Engineer: How does an antibody grip a site that combines greasy side chains, an exposed strand edge, acidic residues and a glycine-rich tail with little but backbone to hold? The target is the thiamine biosynthesis protein ThiS from Termititenax.

Target sequence: MKITLNGQPQEIADGLNIQSLIEQLNLTSQALVVEYNDTILQQEDWPKTVLSENDRLELIKFCGGG

Starting Fv: VH: EVQLVESGGGLVQPGGSLRLSCAASGFDFKRYEIHWVRQAPGKGLEWVASILALVDSPSYADSVKGRFTISADTSKNTAYLQMNSLRAEDTAVYYCARQKLHEISFDGSHPSYGMDYWGQGTLVTVSS VL: DIQMTQSPSSLSASVGDRVTITCRASQSIGNDLAWYQQKPGKAPKLLIYSASSLQSGVPSRFSGSRSGTDFTLTISSLQPEDFATYYCQQDYSVPLTFGQGTKVEIK

Structure prediction before any mutation:
Amino acid sequence: MKITLNGQPQEIADGLNIQSLIEQLNLTSQALVVEYNDTILQQEDWPKTVLSENDRLELIKFCGGG
Amino acid sequence: EVQLVESGGGLVQPGGSLRLSCAASGFDFKRYEIHWVRQAPGKGLEWVASILALVDSPSYADSVKGRFTISADTSKNTAYLQMNSLRAEDTAVYYCARQKLHEISFDGSHPSYGMDYWGQGTLVTVSS
Amino acid sequence: DIQMTQSPSSLSASVGDRVTITCRASQSIGNDLAWYQQKPGKAPKLLIYSASSLQSGVPSRFSGSRSGTDFTLTISSLQPEDFATYYCQQDYSVPLTFGQGTKVEIK
Repeated sequence: MKITLNGQPQEIADGLNIQSLIEQLNLTSQALVVEYNDTILQQEDWPKTVLSENDRLELIKFCGGG
Repeated sequence: EVQLVESGGGLVQPGGSLRLSCAASGFDFKRYEIHWVRQAPGKGLEWVASILALVDSPSYADSVKGRFTISADTSKNTAYLQMNSLRAEDTAVYYCARQKLHEISFDGSHPSYGMDYWGQGTLVTVSS
Repeated sequence: DIQMTQSPSSLSASVGDRVTITCRASQSIGNDLAWYQQKPGKAPKLLIYSASSLQSGVPSRFSGSRSGTDFTLTISSLQPEDFATYYCQQDYSVPLTFGQGTKVEIK
């Protein structure tokens, strides 16, 4: 299925959630902001959020966190 | 025009408190990491604290944990550093600086951007 | 914590000289290293980000490179305005850390 990641179209596997996508990208150790369809997601919601066709996703890294 | 202006420095006794402000303009304040970096007289640069206002995520150097609190007010485009239980070794010029956030590519790549704009600094002197 | 060891702590050079400053990270940081220039009484100025990328408005005589955990700032032909103190800084992880600085002085 197709989504938009940081303004760019991407093909992804059906049935991925946001946590699984982050793991696929090797980002589990990074300080991240996840903006899903213009809503900032808390980390507890990442595994509960299944991606759908034409979803808009912003993955943003920063130095801090914790 | 990007600007960061620090204020609130001054002379304070050990054990005292002071609040620094970093007024930002010319950019989307909540989407930049704001850092406080200090420089003791004649010494090098030391990172103190950072915040990303977008998610209210502060972080601190060990030397200031429990004594300093960084915060942001997005309605005023201003970051603050509340400094409590001040010690002589906290004497320094305090700078605020911004750092661009990095959008992650599908391959996971994310370049680091450094601190591209700095304020002029504000002097904090902790002396008996 | 990641320590940044910068060398030399000072150097003297003439206008036109090629100047090399090194910085070593205590662990792998990838390319997450910045170089700053600071003149007395002024805030630091970003020169290089991501180990080798030149910041906008910085003259092309400045360059950065990486070999493993060793990082180098090079000034190909020193100019009068380049007499300053230079700092490396890792932004891989908190706590963010700076090298101790290198003062470049007129010979």

Analyst: Every structure and outcome here is computed, and none has been checked by experiment. Numbering runs sequentially along each chain. Binder residues carry VH or VL, and the rest belong to the target.

At the start, CDR-H3 pairs its backbone with L59 and K61 and reaches toward L5, Q10 and I12. CDR-H2 covers V33, I40 and F62, while VH R31 forms a salt bridge with E35. VH E33 and CDR-L3 meet the tail around C63.

Engineer: What does VH F106Y do in CDR-H3?

Analyst: It is predicted to strengthen binding and becomes the best design so far. Phenylalanine packs against L5, Q10 and I12. Tyrosine keeps Q10 and I12, trades L5 for L21, and hydrogen-bonds to Q24 and the backbone of A13. The hydroxyl probably finds polar partners at the rim of this hydrophobic patch.

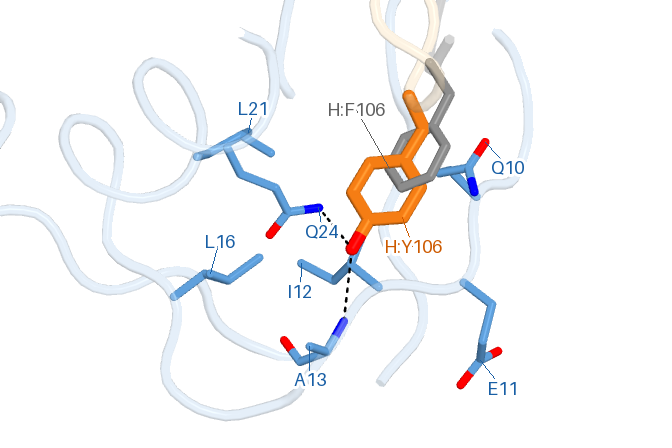
VH F106Y near target Q10, I12, A13, L21 and Q24, with the old side chain gray, the new one orange and target residues blue. Only one of the repeated predictions is pictured each time, with dashes for its possible hydrogen bonds; the discussion ignores those that don't recur across predictions.

Engineer: How about VH P58Y in CDR-H2 with VL L96F in CDR-L3?

Analyst: The mutant ranks lower, so neither change is kept. Where proline only grazes G65, tyrosine makes a backbone hydrogen bond with G66, and VL F96 rests on C63 as leucine does. Elsewhere, VH R31 loses a salt bridge with E58, and VH E103 sits near that same acid. Poorer charge pairing may contribute, but neither change can be blamed individually.

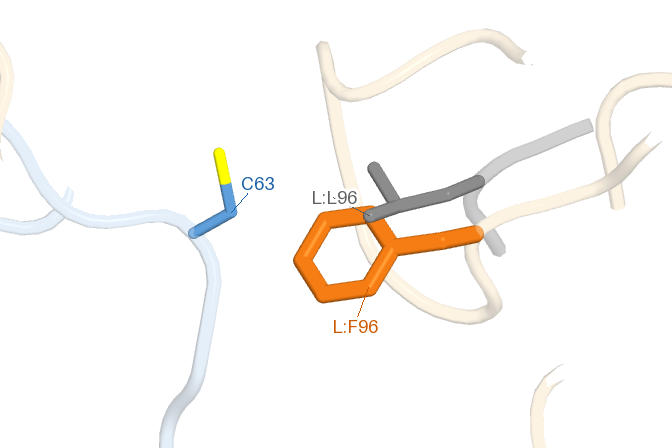
VL L96F beside target C63.

Engineer: And VL V94R, also in CDR-L3?

Analyst: Predicted affinity rises, and this change is carried forward. Valine only brushes C63 and G64. Arginine hydrogen-bonds to the backbone of C63, packs against G64 and bonds with it backbone to backbone. VH Q99 and VH H102 also settle against C63, though VL L96 leaves it and VH E33 loses its bond to G64. A long hydrogen-bond donor seems well suited to a tail of exposed carbonyls.

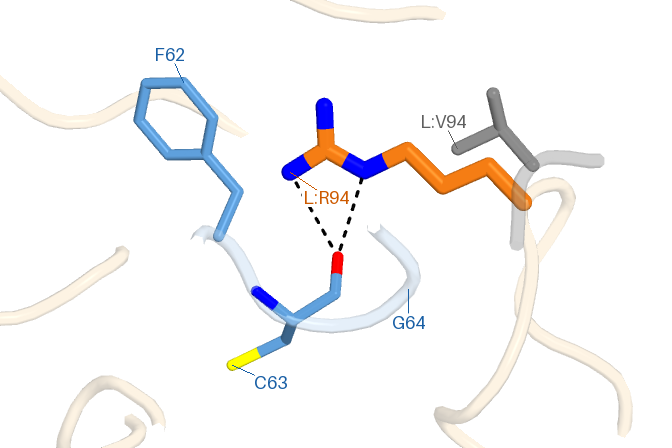
VL V94R beside target F62, C63 and G64.

Engineer: What happens with VH I104W in CDR-H3?

Analyst: Computed binding goes down sharply, and the change is dropped. Isoleucine nestles among L27, L59, I60 and K61, while its backbone bonds to N6 and L59. With tryptophan there is no reliable placement of the binder to inspect. The ring is probably too large to fit while that backbone pairing holds.

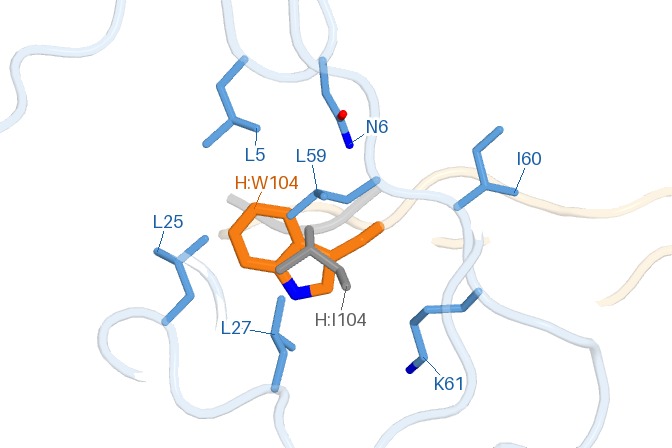
VH I104W with target N6, L27, L59, I60 and K61.

Engineer: What about its neighbour, VH S105F?

Analyst: That is expected to be a weaker binder, so serine stays. Either side chain only skims L5 and L25. VH Y106 gains contact with L5 but loses its bond to A13, so the new ring may disturb the loop without adding useful packing.

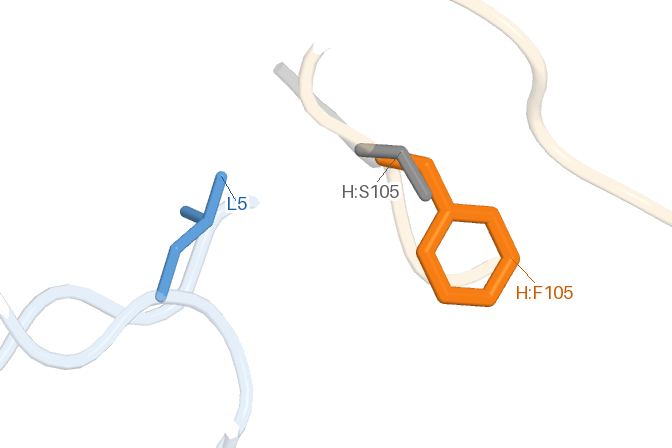
VH S105F near target L5.

Engineer: How does VH L52N fare in CDR-H2?

Analyst: It ranks far lower and is set aside. Asparagine still lies against F62, as leucine does, and VH Y106 again loses its bond to A13. A plausible cost is burying an amide against an aromatic face, where it gives up water without finding a good replacement.

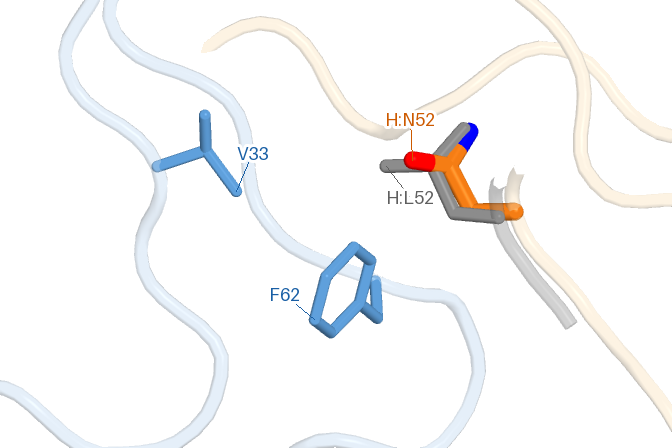
VH L52N near target V33 and F62.

Engineer: And VH L54K, in the same loop?

Analyst: It is predicted to weaken binding, so leucine remains. Lysine keeps leucine's contact with I40 and adds salt bridges to E35 and E58, while VH R31 switches from E35 to E58. Exposed salt bridges often yield little once the cost of shedding water is paid, and leucine may simply cover I40 better.

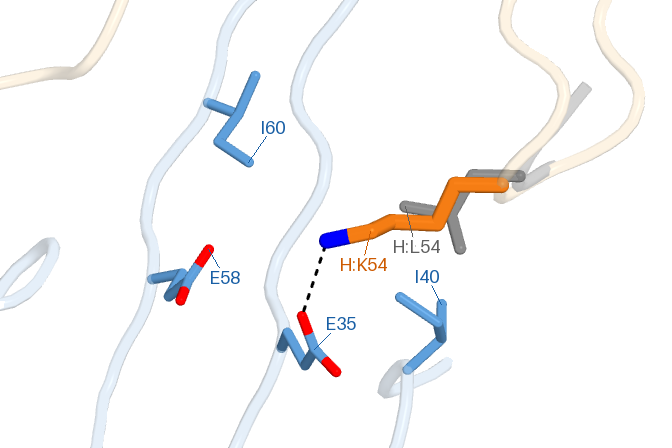
VH L54K among target E35, I40, E58 and I60.

Engineer: What comes of VH L101M with VH H102R in CDR-H3?

Analyst: Computed binding goes up, and both changes join the best design so far. Methionine retains leucine's packing on I60 and F62 and also reaches K61. Arginine preserves histidine's backbone bond with K61, but leans on K61 instead of C63. Long, flexible side chains may fit this strand more closely, though the credit belongs to the pair.

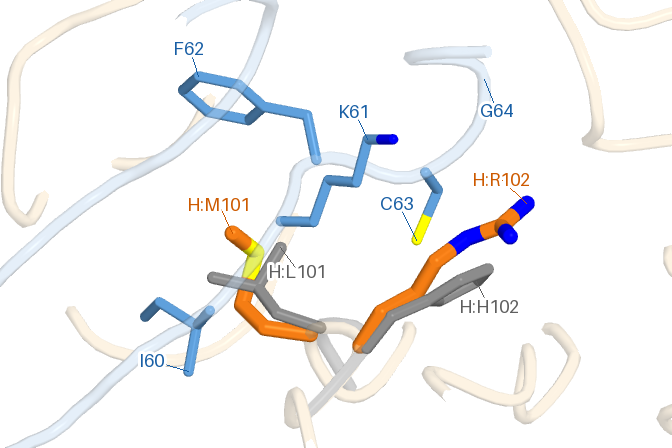
VH L101M and VH H102R along target I60, K61, F62 and C63.

Engineer: What does VH Y106F do in this background?

Analyst: Predicted affinity falls steeply, and tyrosine is retained. Phenylalanine keeps Q10 and I12 and returns from L21 to L5, but the hydrogen bonds to A13 and Q24 vanish. Since only the hydroxyl differs, this supports its role as an anchor.

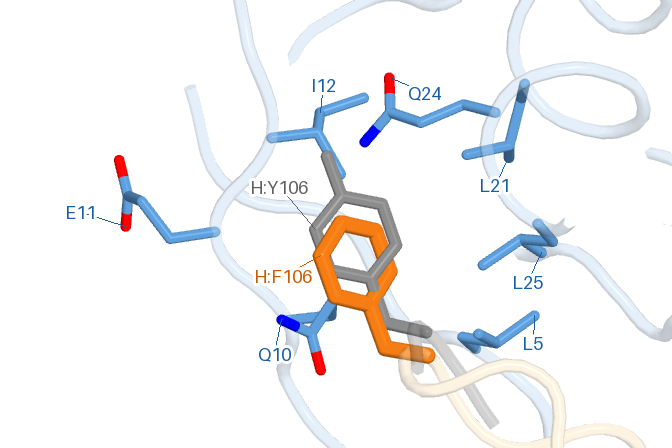
VH Y106F near target L5, Q10, I12, L21 and Q24.

Engineer: And VH S105R?

Analyst: It ranks about the same and is not adopted. Like serine, arginine hardly meets L5 and L25. Size alone therefore cannot explain the phenylalanine result here. Perhaps a flexible, charged chain can stay out in water.

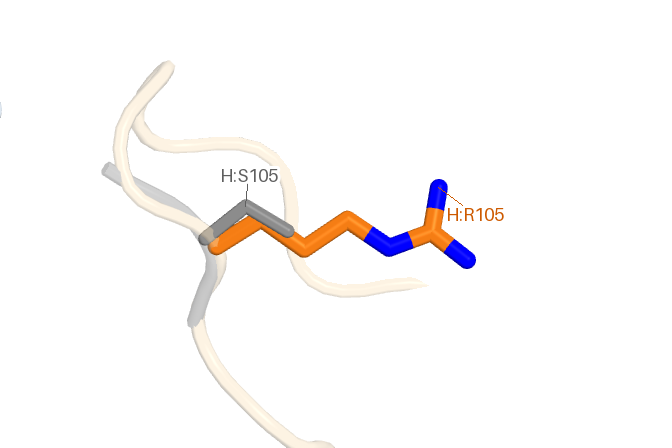
VH S105R, with no target residue close enough to be drawn.

Engineer: What about VH I104V?

Analyst: Computed binding is essentially unchanged, and isoleucine stays. Valine preserves the backbone bonds to N6 and L59 and the packing on L27 and L59, and also touches K61. Taken with tryptophan, this suggests that a compact, branched side chain is enough.

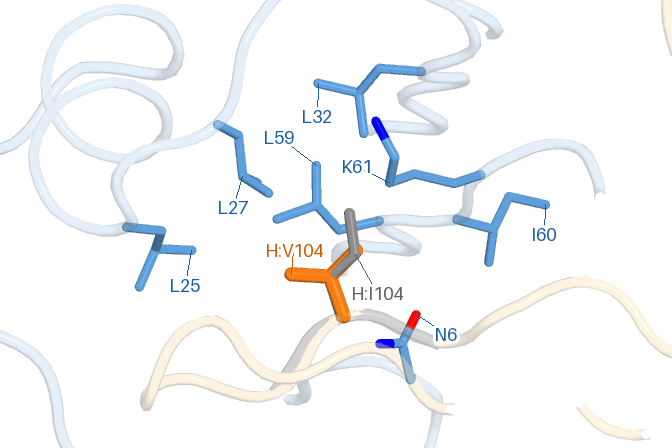
VH I104V among target N6, L27, L59 and K61.

Engineer: How do VH G108V in CDR-H3 and VL D91M in CDR-L3 fare together?

Analyst: The mutant is expected to be a much weaker binder, and both changes are discarded. Glycine's faint contact with L25 gives way to no lasting contact for valine. Methionine keeps aspartate's backbone bond with G64. Despite small gains elsewhere, VH E33 lets go of C63 and VH V55 leaves F62. Either change could alter a loop's shape, but their effects cannot be separated.

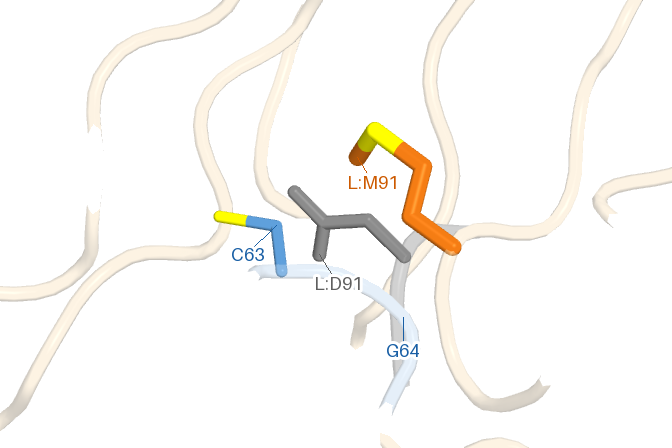
VL D91M beside target C63 and G64.

Engineer: What does VH H110W do in CDR-H3?

Analyst: It is predicted to weaken binding greatly, so histidine is kept. Histidine lies lightly against L27 and K61, whereas tryptophan packs against L27, L32, L59, I60 and K61. Meanwhile VH M101 loses K61 and F62, and VH Y106 loses I12. The large ring appears to win its contacts by displacing the rest of the loop.

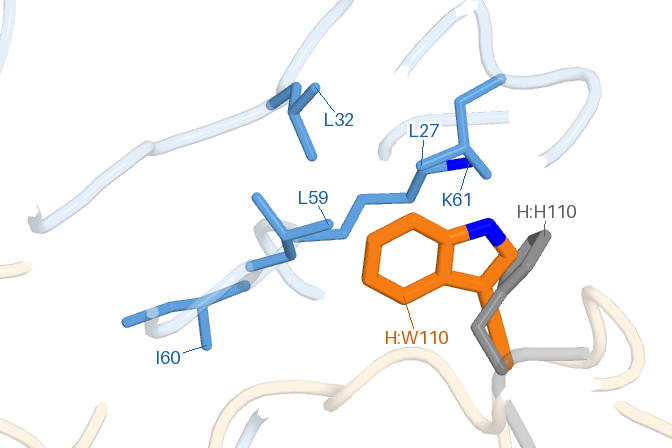
VH H110W among target L27, L32, L59, I60 and K61.

Engineer: And VH L54V with VH Q99E in CDR-H3?

Analyst: Predicted affinity falls a long way, and neither is carried forward. The shorter valine scarcely reaches I40, which leucine covers. Glutamate touches C63 as glutamine does, but brings a charge. VH M101 also loses K61 and F62, and VH Y106 its bond to A13. Thinner packing or a poorly accommodated acid could each contribute.

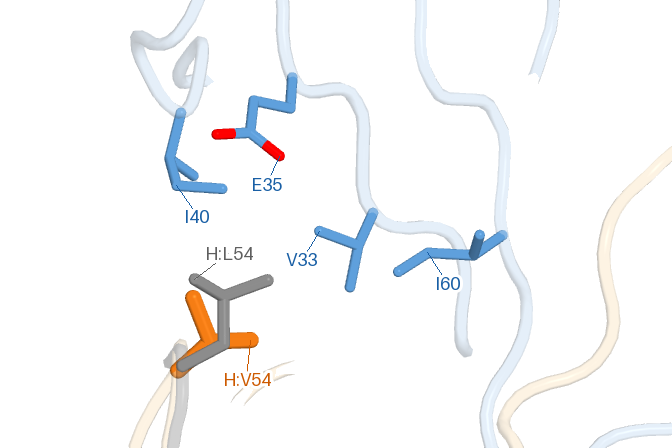
VH L54V near target V33, E35, I40 and I60.

Engineer: What about VH M101L with VH Y106F?

Analyst: This mutant ranks far lower, leaving the best design so far in place. Leucine holds I60 and F62 but gives up K61. Phenylalanine packs against L5, Q10, I12 and L25 without the bonds to A13 and Q24. VH Y106F alone already causes a large predicted loss, so this says little about methionine's own worth.

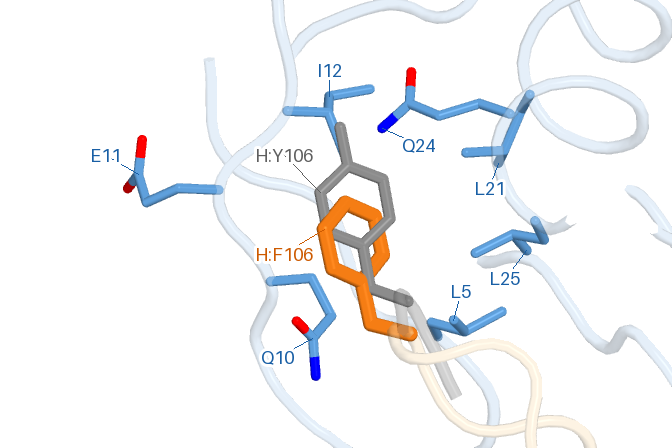
VH Y106F near target L5, Q10, I12, Q24 and L25.

Engineer: Which design comes out best overall?

Analyst: The one carrying VH L101M, VH H102R, VH F106Y and VL V94R. It ranks far above the start, and its interface is predicted with confidence.

Final Fv: VH: EVQLVESGGGLVQPGGSLRLSCAASGFDFKRYEIHWVRQAPGKGLEWVASILALVDSPSYADSVKGRFTISADTSKNTAYLQMNSLRAEDTAVYYCARQKMREISYDGSHPSYGMDYWGQGTLVTVSS VL: DIQMTQSPSSLSASVGDRVTITCRASQSIGNDLAWYQQKPGKAPKLLIYSASSLQSGVPSRFSGSRSGTDFTLTISSLQPEDFATYYCQQDYSRPLTFGQGTKVEIK

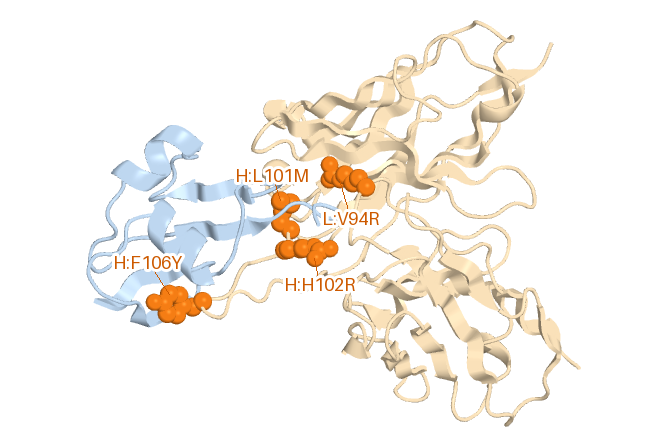
The whole final complex, with the target pale blue, the binder pale orange and the side chains that differ from the start as orange spheres.

Engineer: So what does this target want from a binder?

Analyst: The predictions favor a CDR-H3 whose backbone pairs with L59 and K61, with isoleucine or valine at VH 104 and, as a pair, methionine and arginine at VH 101 and 102. The clearest preference is tyrosine at VH 106, packing near I12 while bonding to A13 and Q24. Leucines at VH 52 and 54 suit F62 and I40, and arginine at VL 94 suits the tail's backbone.

They disfavor tryptophan at VH 104 or 110, phenylalanine at VH 105, asparagine at VH 52 and lysine at VH 54. Extra contacts alone do not ensure higher predicted affinity, especially when they unsettle the ones already holding the interface.